# Fitting a nanobody to a PilZ domain surface

This site on a PilZ domain-containing protein from Candidatus Omnitrophota posed a problem of mixed chemistry. Its strands presented aromatic and aliphatic side chains alongside serines, with basic residues nearby. A nanobody had to cover the nonpolar surface while leaving the polar groups a partner or access to water.

Target sequence: MSQKVERRKYPRIRDENISIKLSGDGFDTITQSLDVSASGIYCKVDRPIPVMSRVQLVLSLPGKPNASHPITMNIDGVVVREHPVKKDGRVQYYDVAIFFNMLMPKERKSLIQYINSRVE

Starting nanobody: QVQLQESGGGLVQPGGSLRLSCAASGSISRDNVMGWYRQVPGKERELVATILGNGFTSFADSARGRFTISRGNAKNTVYLQMNNLKPEDTAVYYCWSADFSRGIYETWGQGTQVTVSS

Co-folded model of the target and the binder:
């Protein structure tokens, strides 16, 4: 399945291979990506994080199979969407979308290169 | 699908001002982030300013204190007011939107040239 880039310069991909250390006021957790683009990331969290919360992300992008180190980046983020996922009336987890605030050009380039390596 | 159209670019002397406008066609969700990037030929696009659905704004260090970003009453227009312009602000300015309502979808305008020269 290919995603066309004709109307979007940097496509969104469904990718669960990015490890995320997510930190905020009074919490620190580790999760995996669900969707990723050069503008932001979706992930699951086990606690509510209100929309407009400032968060810190440490992303670990997996390298090529013969690379010795993943690419790590520190990103200031803003939660732009939070959706509780319920089963039998009880919240199981939250889907959160995080906008990468003021992403540095080098970091944006690295994300785009990673995303392009996964689009086929 | 949303389309973005910039206007308001042009030639201006150092210290001058310009107001860029971005008109969005189609519906803008509450989960959209809108903003402006700029690009100097041969360099990567860089973020200049953003505005979230609730009106929260952020600026690159190079723009802080000189630029402001706002939305029009109908929410389909975003403005970038650029004051005290410097030659380093010369670039193509792109309106941009990221829709987080169903995944993450970016939309880009065609760009408008800003040239700051005496």

All structures and binding changes described here were computed by a predictive model, and none was measured at the bench. Each variant was made from the best design at that point, called the parent. Edits always refer to the nanobody, and numbering runs sequentially along each chain without following an antibody scheme.

## The loops over the target's strands

The first edit was A98V in CDR3, where the alanine only grazed target S39. The variant was predicted to bind better and became the parent. The valine packed against S39, although binder E106 lost its hydrogen bond to that serine's backbone. The two added methyl groups probably filled space that alanine had left empty.

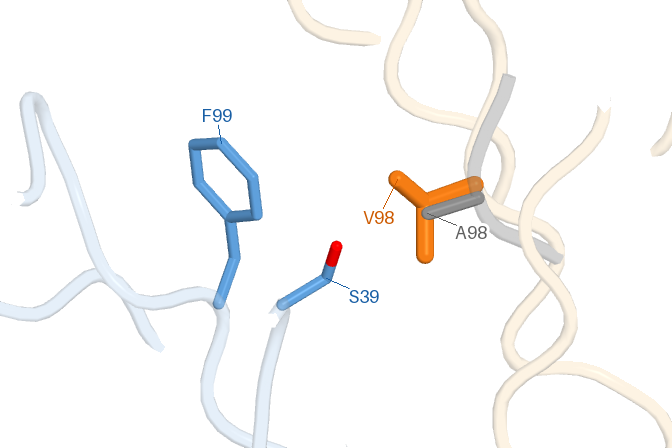
The A98V edit beside target S39 and F99, with the old side chain in gray, the new one in orange and target residues in blue. Here and below, any dashes link polar atoms that lie close in one sampled model; the discussion ignores those that don't recur across predictions.

D31S+L52F changed a CDR1 aspartate that formed a salt bridge with target R81 and a CDR2 leucine that lay against target M52, V78 and F99. Computed binding went up, and both edits were kept. S31 still touched R81, while F52 retained the leucine's partners and reached target V80. Elsewhere, binder V98 met target F99 and binder I104 met target D35. A broad ring plausibly covered this hydrophobic patch better, though the gain could not be divided between the edits.

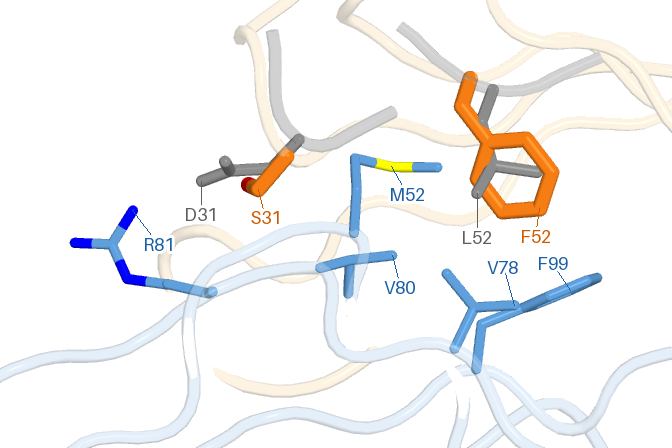
D31S+L52F with target M52, V78, V80, R81 and F99.

N32T+G53S altered a CDR1 and a CDR2 position, neither in consistent contact with the target. The pair was expected to enhance affinity and was carried forward. T32 still had no stable partner, and S53 only brushed target M52. Around them, binder S31 gained a hydrogen bond to the backbone of target V80, binder S58 and I104 picked up target M102 and R12 respectively, and binder F56 left M52. The benefit may have come indirectly, from a change in how the loops sat.

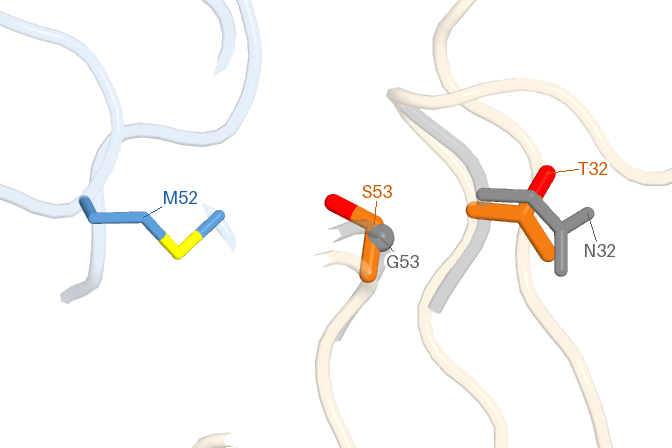
N32T+G53S, shown with target M52.

## CDR3 and its neighbours

V33F+Y105W enlarged a CDR1 valine resting on target F99 and a CDR3 tyrosine hydrogen-bonded to target R12. This variant was predicted to bind far worse and was dropped. It could not be placed reliably on the target, so there were no new contacts to interpret. A phenylalanine may have been too bulky for the valine's space, but the tryptophan could also have contributed.

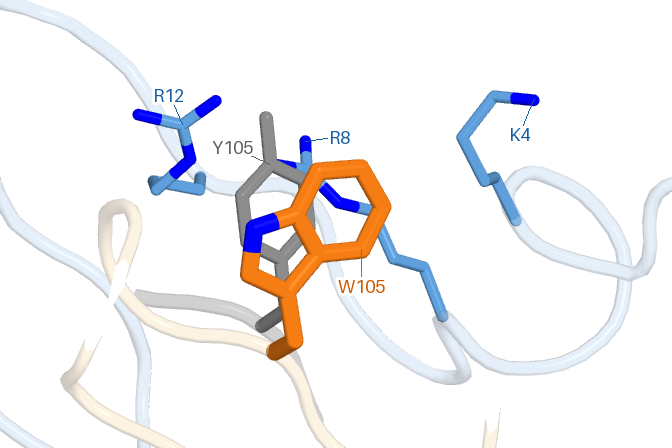
The Y105W edit with target K4, R8 and R12.

F52V+I104A shortened two hydrophobic side chains. In the parent, F52 covered target M52, V78 and F99, while I104 in CDR3 nestled among target R12, D35, V36, S37, G40, I41 and Y42. Computed binding fell steeply, and the parent stayed. No dependable model of the complex emerged. Removing nonpolar surface from two patches at once was the likely cause, with each edit's share unresolved by this variant.

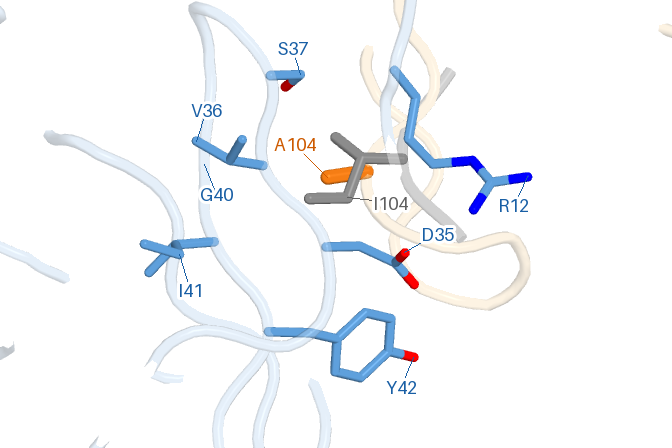
The I104A edit among target R12, D35, V36, S37, G40, I41 and Y42.

In R30I+Y105P, the residues replaced were a CDR1 arginine that skimmed target V80 and the tyrosine bonded to target R12. The combination was expected to reduce affinity greatly and was not kept. Neither new residue held a contact with the target, although binder S31 and F100 both gained contacts with target R81. Proline restricts the backbone and lacks an amide hydrogen, so it may have distorted CDR3, but it was not tested alone.

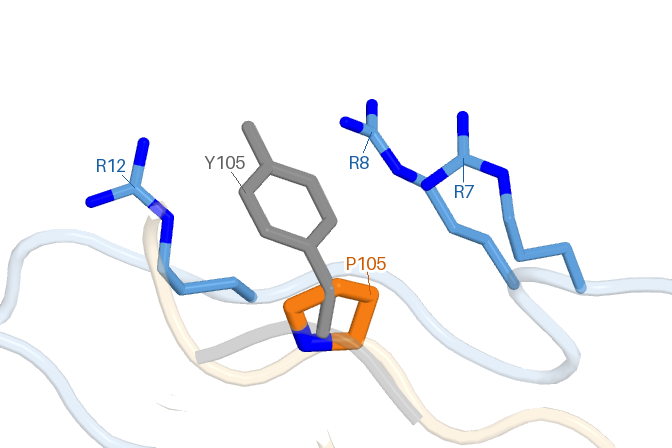
The Y105P edit near target R7, R8 and R12.

Y105V changed only the tyrosine, whose partner was target R12. Computed binding was essentially unchanged, and the parent was retained. The valine made no hydrogen bond and hardly reached R12. That bond therefore seemed dispensable, and its loss was an unlikely explanation for the proline variant's result.

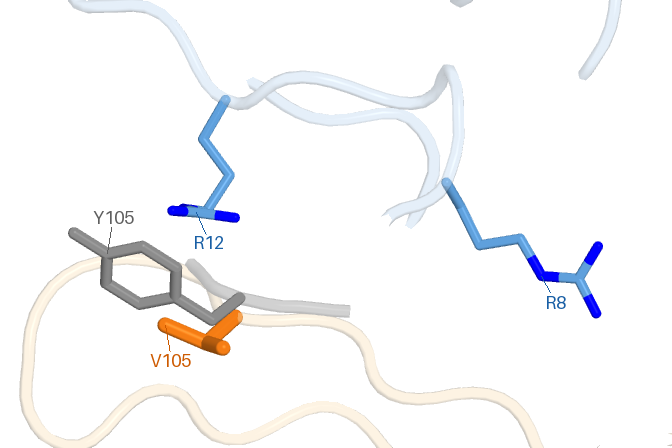
Y105V with target R8 and R12.

## Around target S39 and F99

N54V+E106F replaced two polar residues. N54 in CDR2 leaned on target M52, and E106 in CDR3 both packed against and hydrogen-bonded to target S39 while forming a salt bridge with target R108. The variant was predicted to bind much worse and was set aside. Its position on the target was too uncertain to assign contacts. A phenyl ring offers neither the charge nor the hydrogen-bond acceptors of a carboxylate, which could explain the loss, though N54V might have added to it.

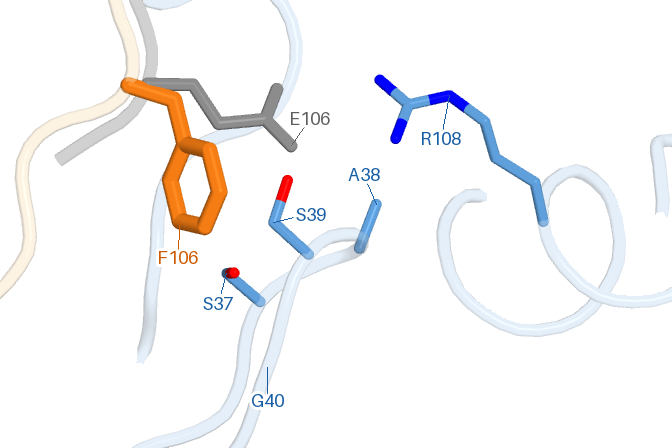
E106F, with the variant superimposed on the parent's pose, beside target S37, A38, S39, G40 and R108.

F100Y added a hydroxyl to a CDR3 ring surrounded by target G40, V80, A97, I98 and F99, at a residue that also made a backbone hydrogen bond to target Y42. Computed binding went down, so phenylalanine stayed. The tyrosine kept the Y42 bond and gained one to the backbone of target S39, but it lost contact with G40 and I98, and binder S31 lost its bond to V80. Accommodating the hydroxyl probably shifted the ring, costing more in fit than the new hydrogen bond returned.

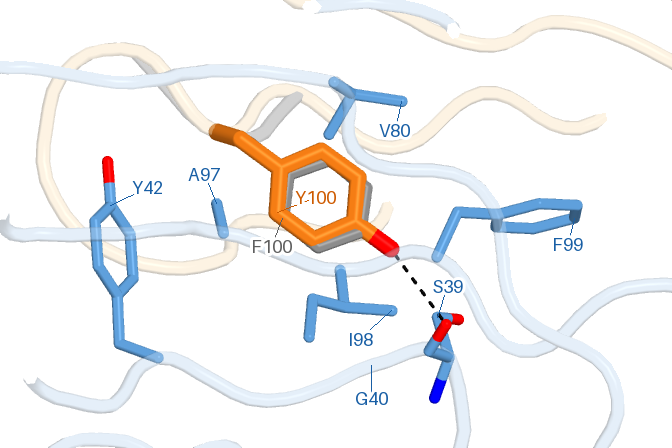
F100Y among target S39, G40, Y42, V80, A97, I98 and F99.

W96H+S101A edited two CDR3 residues, a tryptophan lying against target F99 and a serine at the fringe of target Y42 and R81. The variant was predicted to bind about as well as the parent and did not replace it. H96 made only glancing contact with target S39, and A101 remained as peripheral as the serine. Binder V98 also lost its contact with F99, and binder S31 its bond to target V80. The contacts did not explain why these losses cost so little.

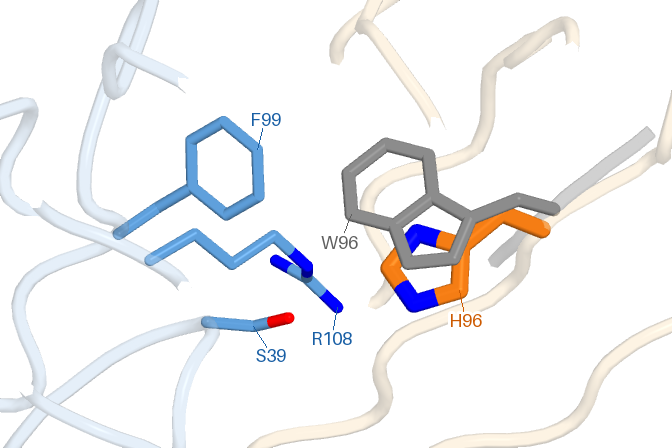
The W96H edit with target S39, F99 and R108.

## The rim of the interface

Y105F removed the hydroxyl from the tyrosine that hydrogen-bonded to target R12. It was expected to leave affinity much the same and was not adopted. The phenylalanine only just touched R12. As with valine, the bond appeared to be worth little, perhaps because water could satisfy the arginine equally well.

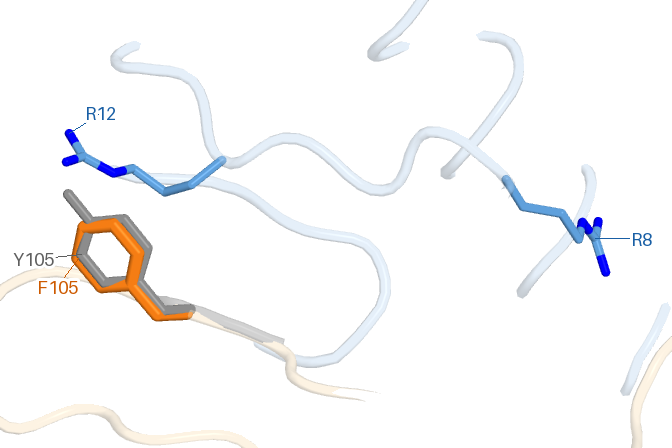
Y105F with target R8 and R12.

R30V replaced the CDR1 arginine that lightly touched target V80. Computed binding held steady, and the parent was unchanged. The valine found no lasting partner on the target, suggesting that this position contributed little. Since valine resembles isoleucine, the result also pointed toward proline as the more likely cause of the R30I+Y105P loss.

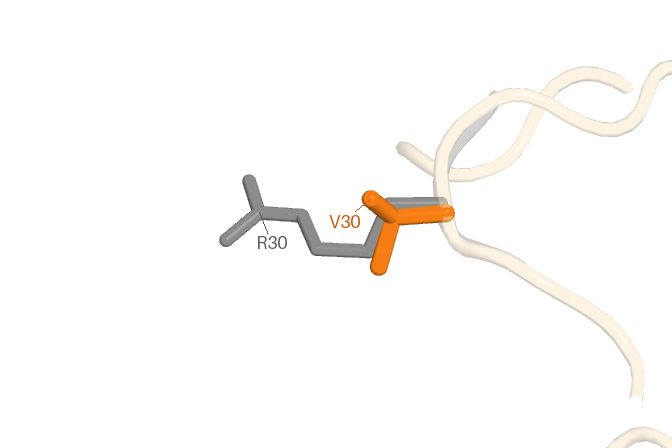
R30V, with no target residue near enough to be drawn.

## The strand face and the adjoining helix

W96V+I104W shrank the tryptophan on target F99 and enlarged the isoleucine seated against target R12 and the strands running from D35 to Y42. The variant was predicted to bind far worse and was discarded. V96 lost touch with the target, while W104 kept most of the isoleucine's partners and reached target A97 but gave up D35 and V36. The indole may have fitted that surface poorly, or valine may have left a gap at position 96 that histidine had not.

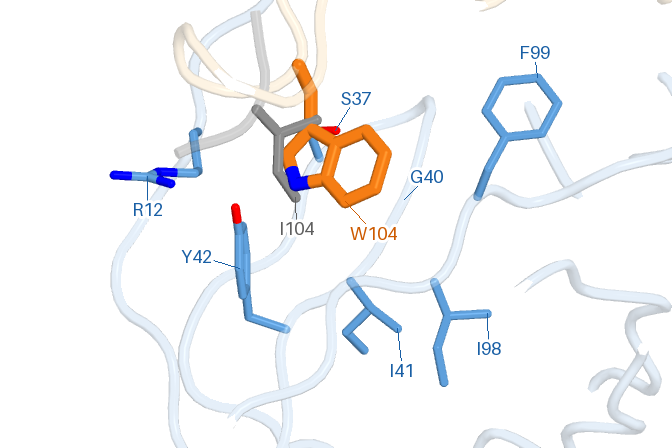
The I104W edit with target R12, S37, G40, I41, Y42, I98 and F99.

V33Y+F100T changed the valine on target F99 together with the phenylalanine lodged among target G40, V80 and A97 to F99. A large drop in computed binding followed, and neither edit was kept. The prediction gave no trustworthy arrangement of the two chains. Threonine probably could not fill the ring's space, and tyrosine may have crowded position 33, as suspected for phenylalanine there.

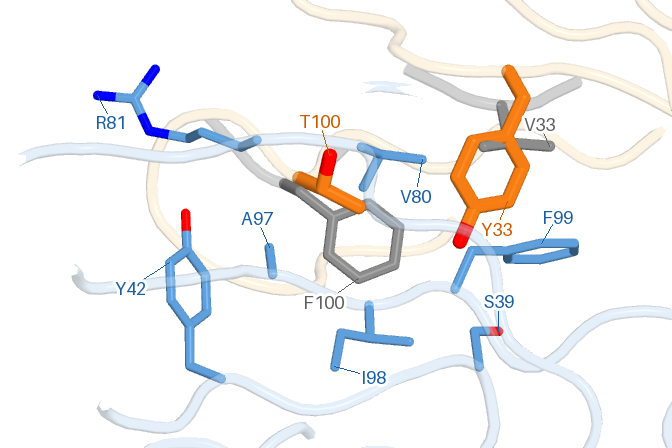
V33Y+F100T, with the variant superimposed on the parent's pose, near target S39, Y42, V80, R81, A97, I98 and F99.

E106I replaced just the glutamate that linked target S39 and the helix residue R108. This edit was expected to reduce affinity sharply, and the glutamate stayed. Isoleucine still packed against S39, but both the hydrogen bond and the salt bridge were gone. The position appeared to need those polar interactions, which also fitted the result for N54V+E106F.

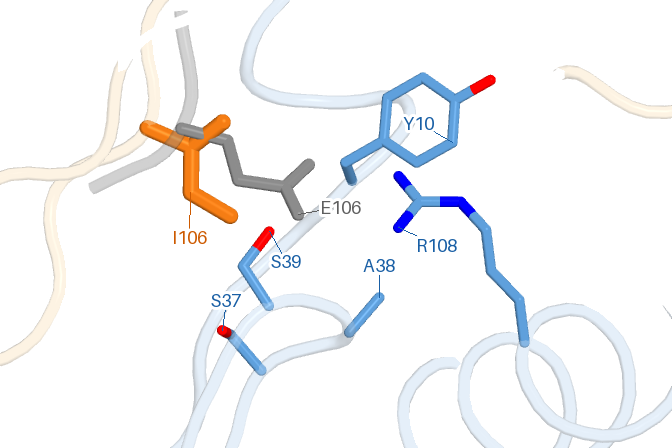
E106I with target Y10, S37, A38, S39 and R108.

F52V on its own removed the CDR2 ring spanning target M52, V78 and F99. Computed binding went down by a wide margin, and the edit was rejected. Of those partners valine reached only M52, and a new contact between binder F56 and target R54 did not compensate. Reach across the patch seemed to matter, and this edit alone could have accounted for the F52V+I104A loss.

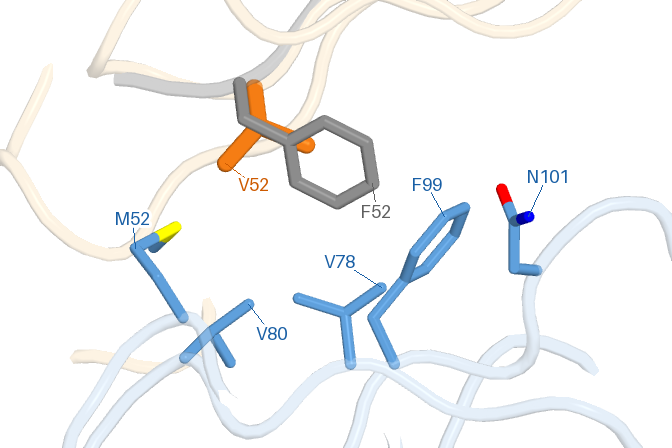
F52V with target M52, V78, V80, F99 and N101.

## The interface as a whole

The best design carried D31S+N32T+L52F+G53S+A98V. It was predicted to bind far better than the starting nanobody, and its interface was modelled with confidence.

Final nanobody: QVQLQESGGGLVQPGGSLRLSCAASGSISRSTVMGWYRQVPGKERELVATIFSNGFTSFADSARGRFTISRGNAKNTVYLQMNNLKPEDTAVYYCWSVDFSRGIYETWGQGTQVTVSS

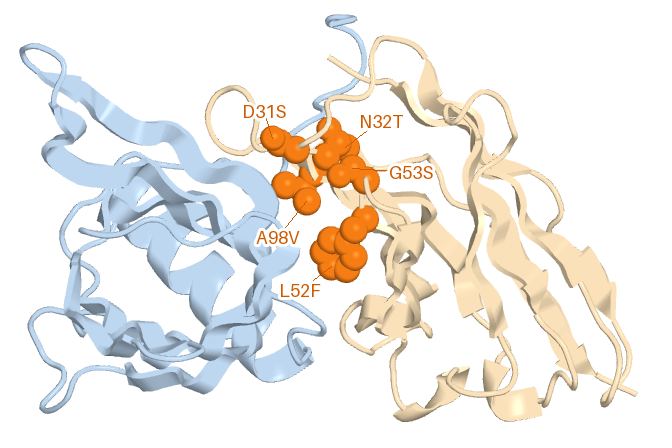
The final complex, with the target in pale blue, the binder in pale orange and the side chains that differ from the start as orange spheres.

The predictions favored a binder that covered the surface around target F99 with closely fitted hydrophobic side chains and met target S39 and R108 with a carboxylate. Single edits gave the clearest guidance on the binder: valine over alanine at 98, phenylalanine over valine at 52, phenylalanine over tyrosine at 100, and glutamate over isoleucine at 106. Aliphatic V33 and I104 also looked worth keeping, although they were changed only in pairs. The small polar residues S31, T32 and S53 likewise arrived in pairs and could not be credited individually. The modelled interface also included untested contacts from binder Y37, E44 and S58 to target R108, K109 and N101 respectively.

The predictions tolerated valine at binder position 30, valine or phenylalanine at 105, and W96H+S101A. They disfavored a short side chain at 52, an added hydroxyl at 100 and a nonpolar residue at 106. With less certainty, they also argued against aromatics at 33, large changes in size at 104 and proline at 105.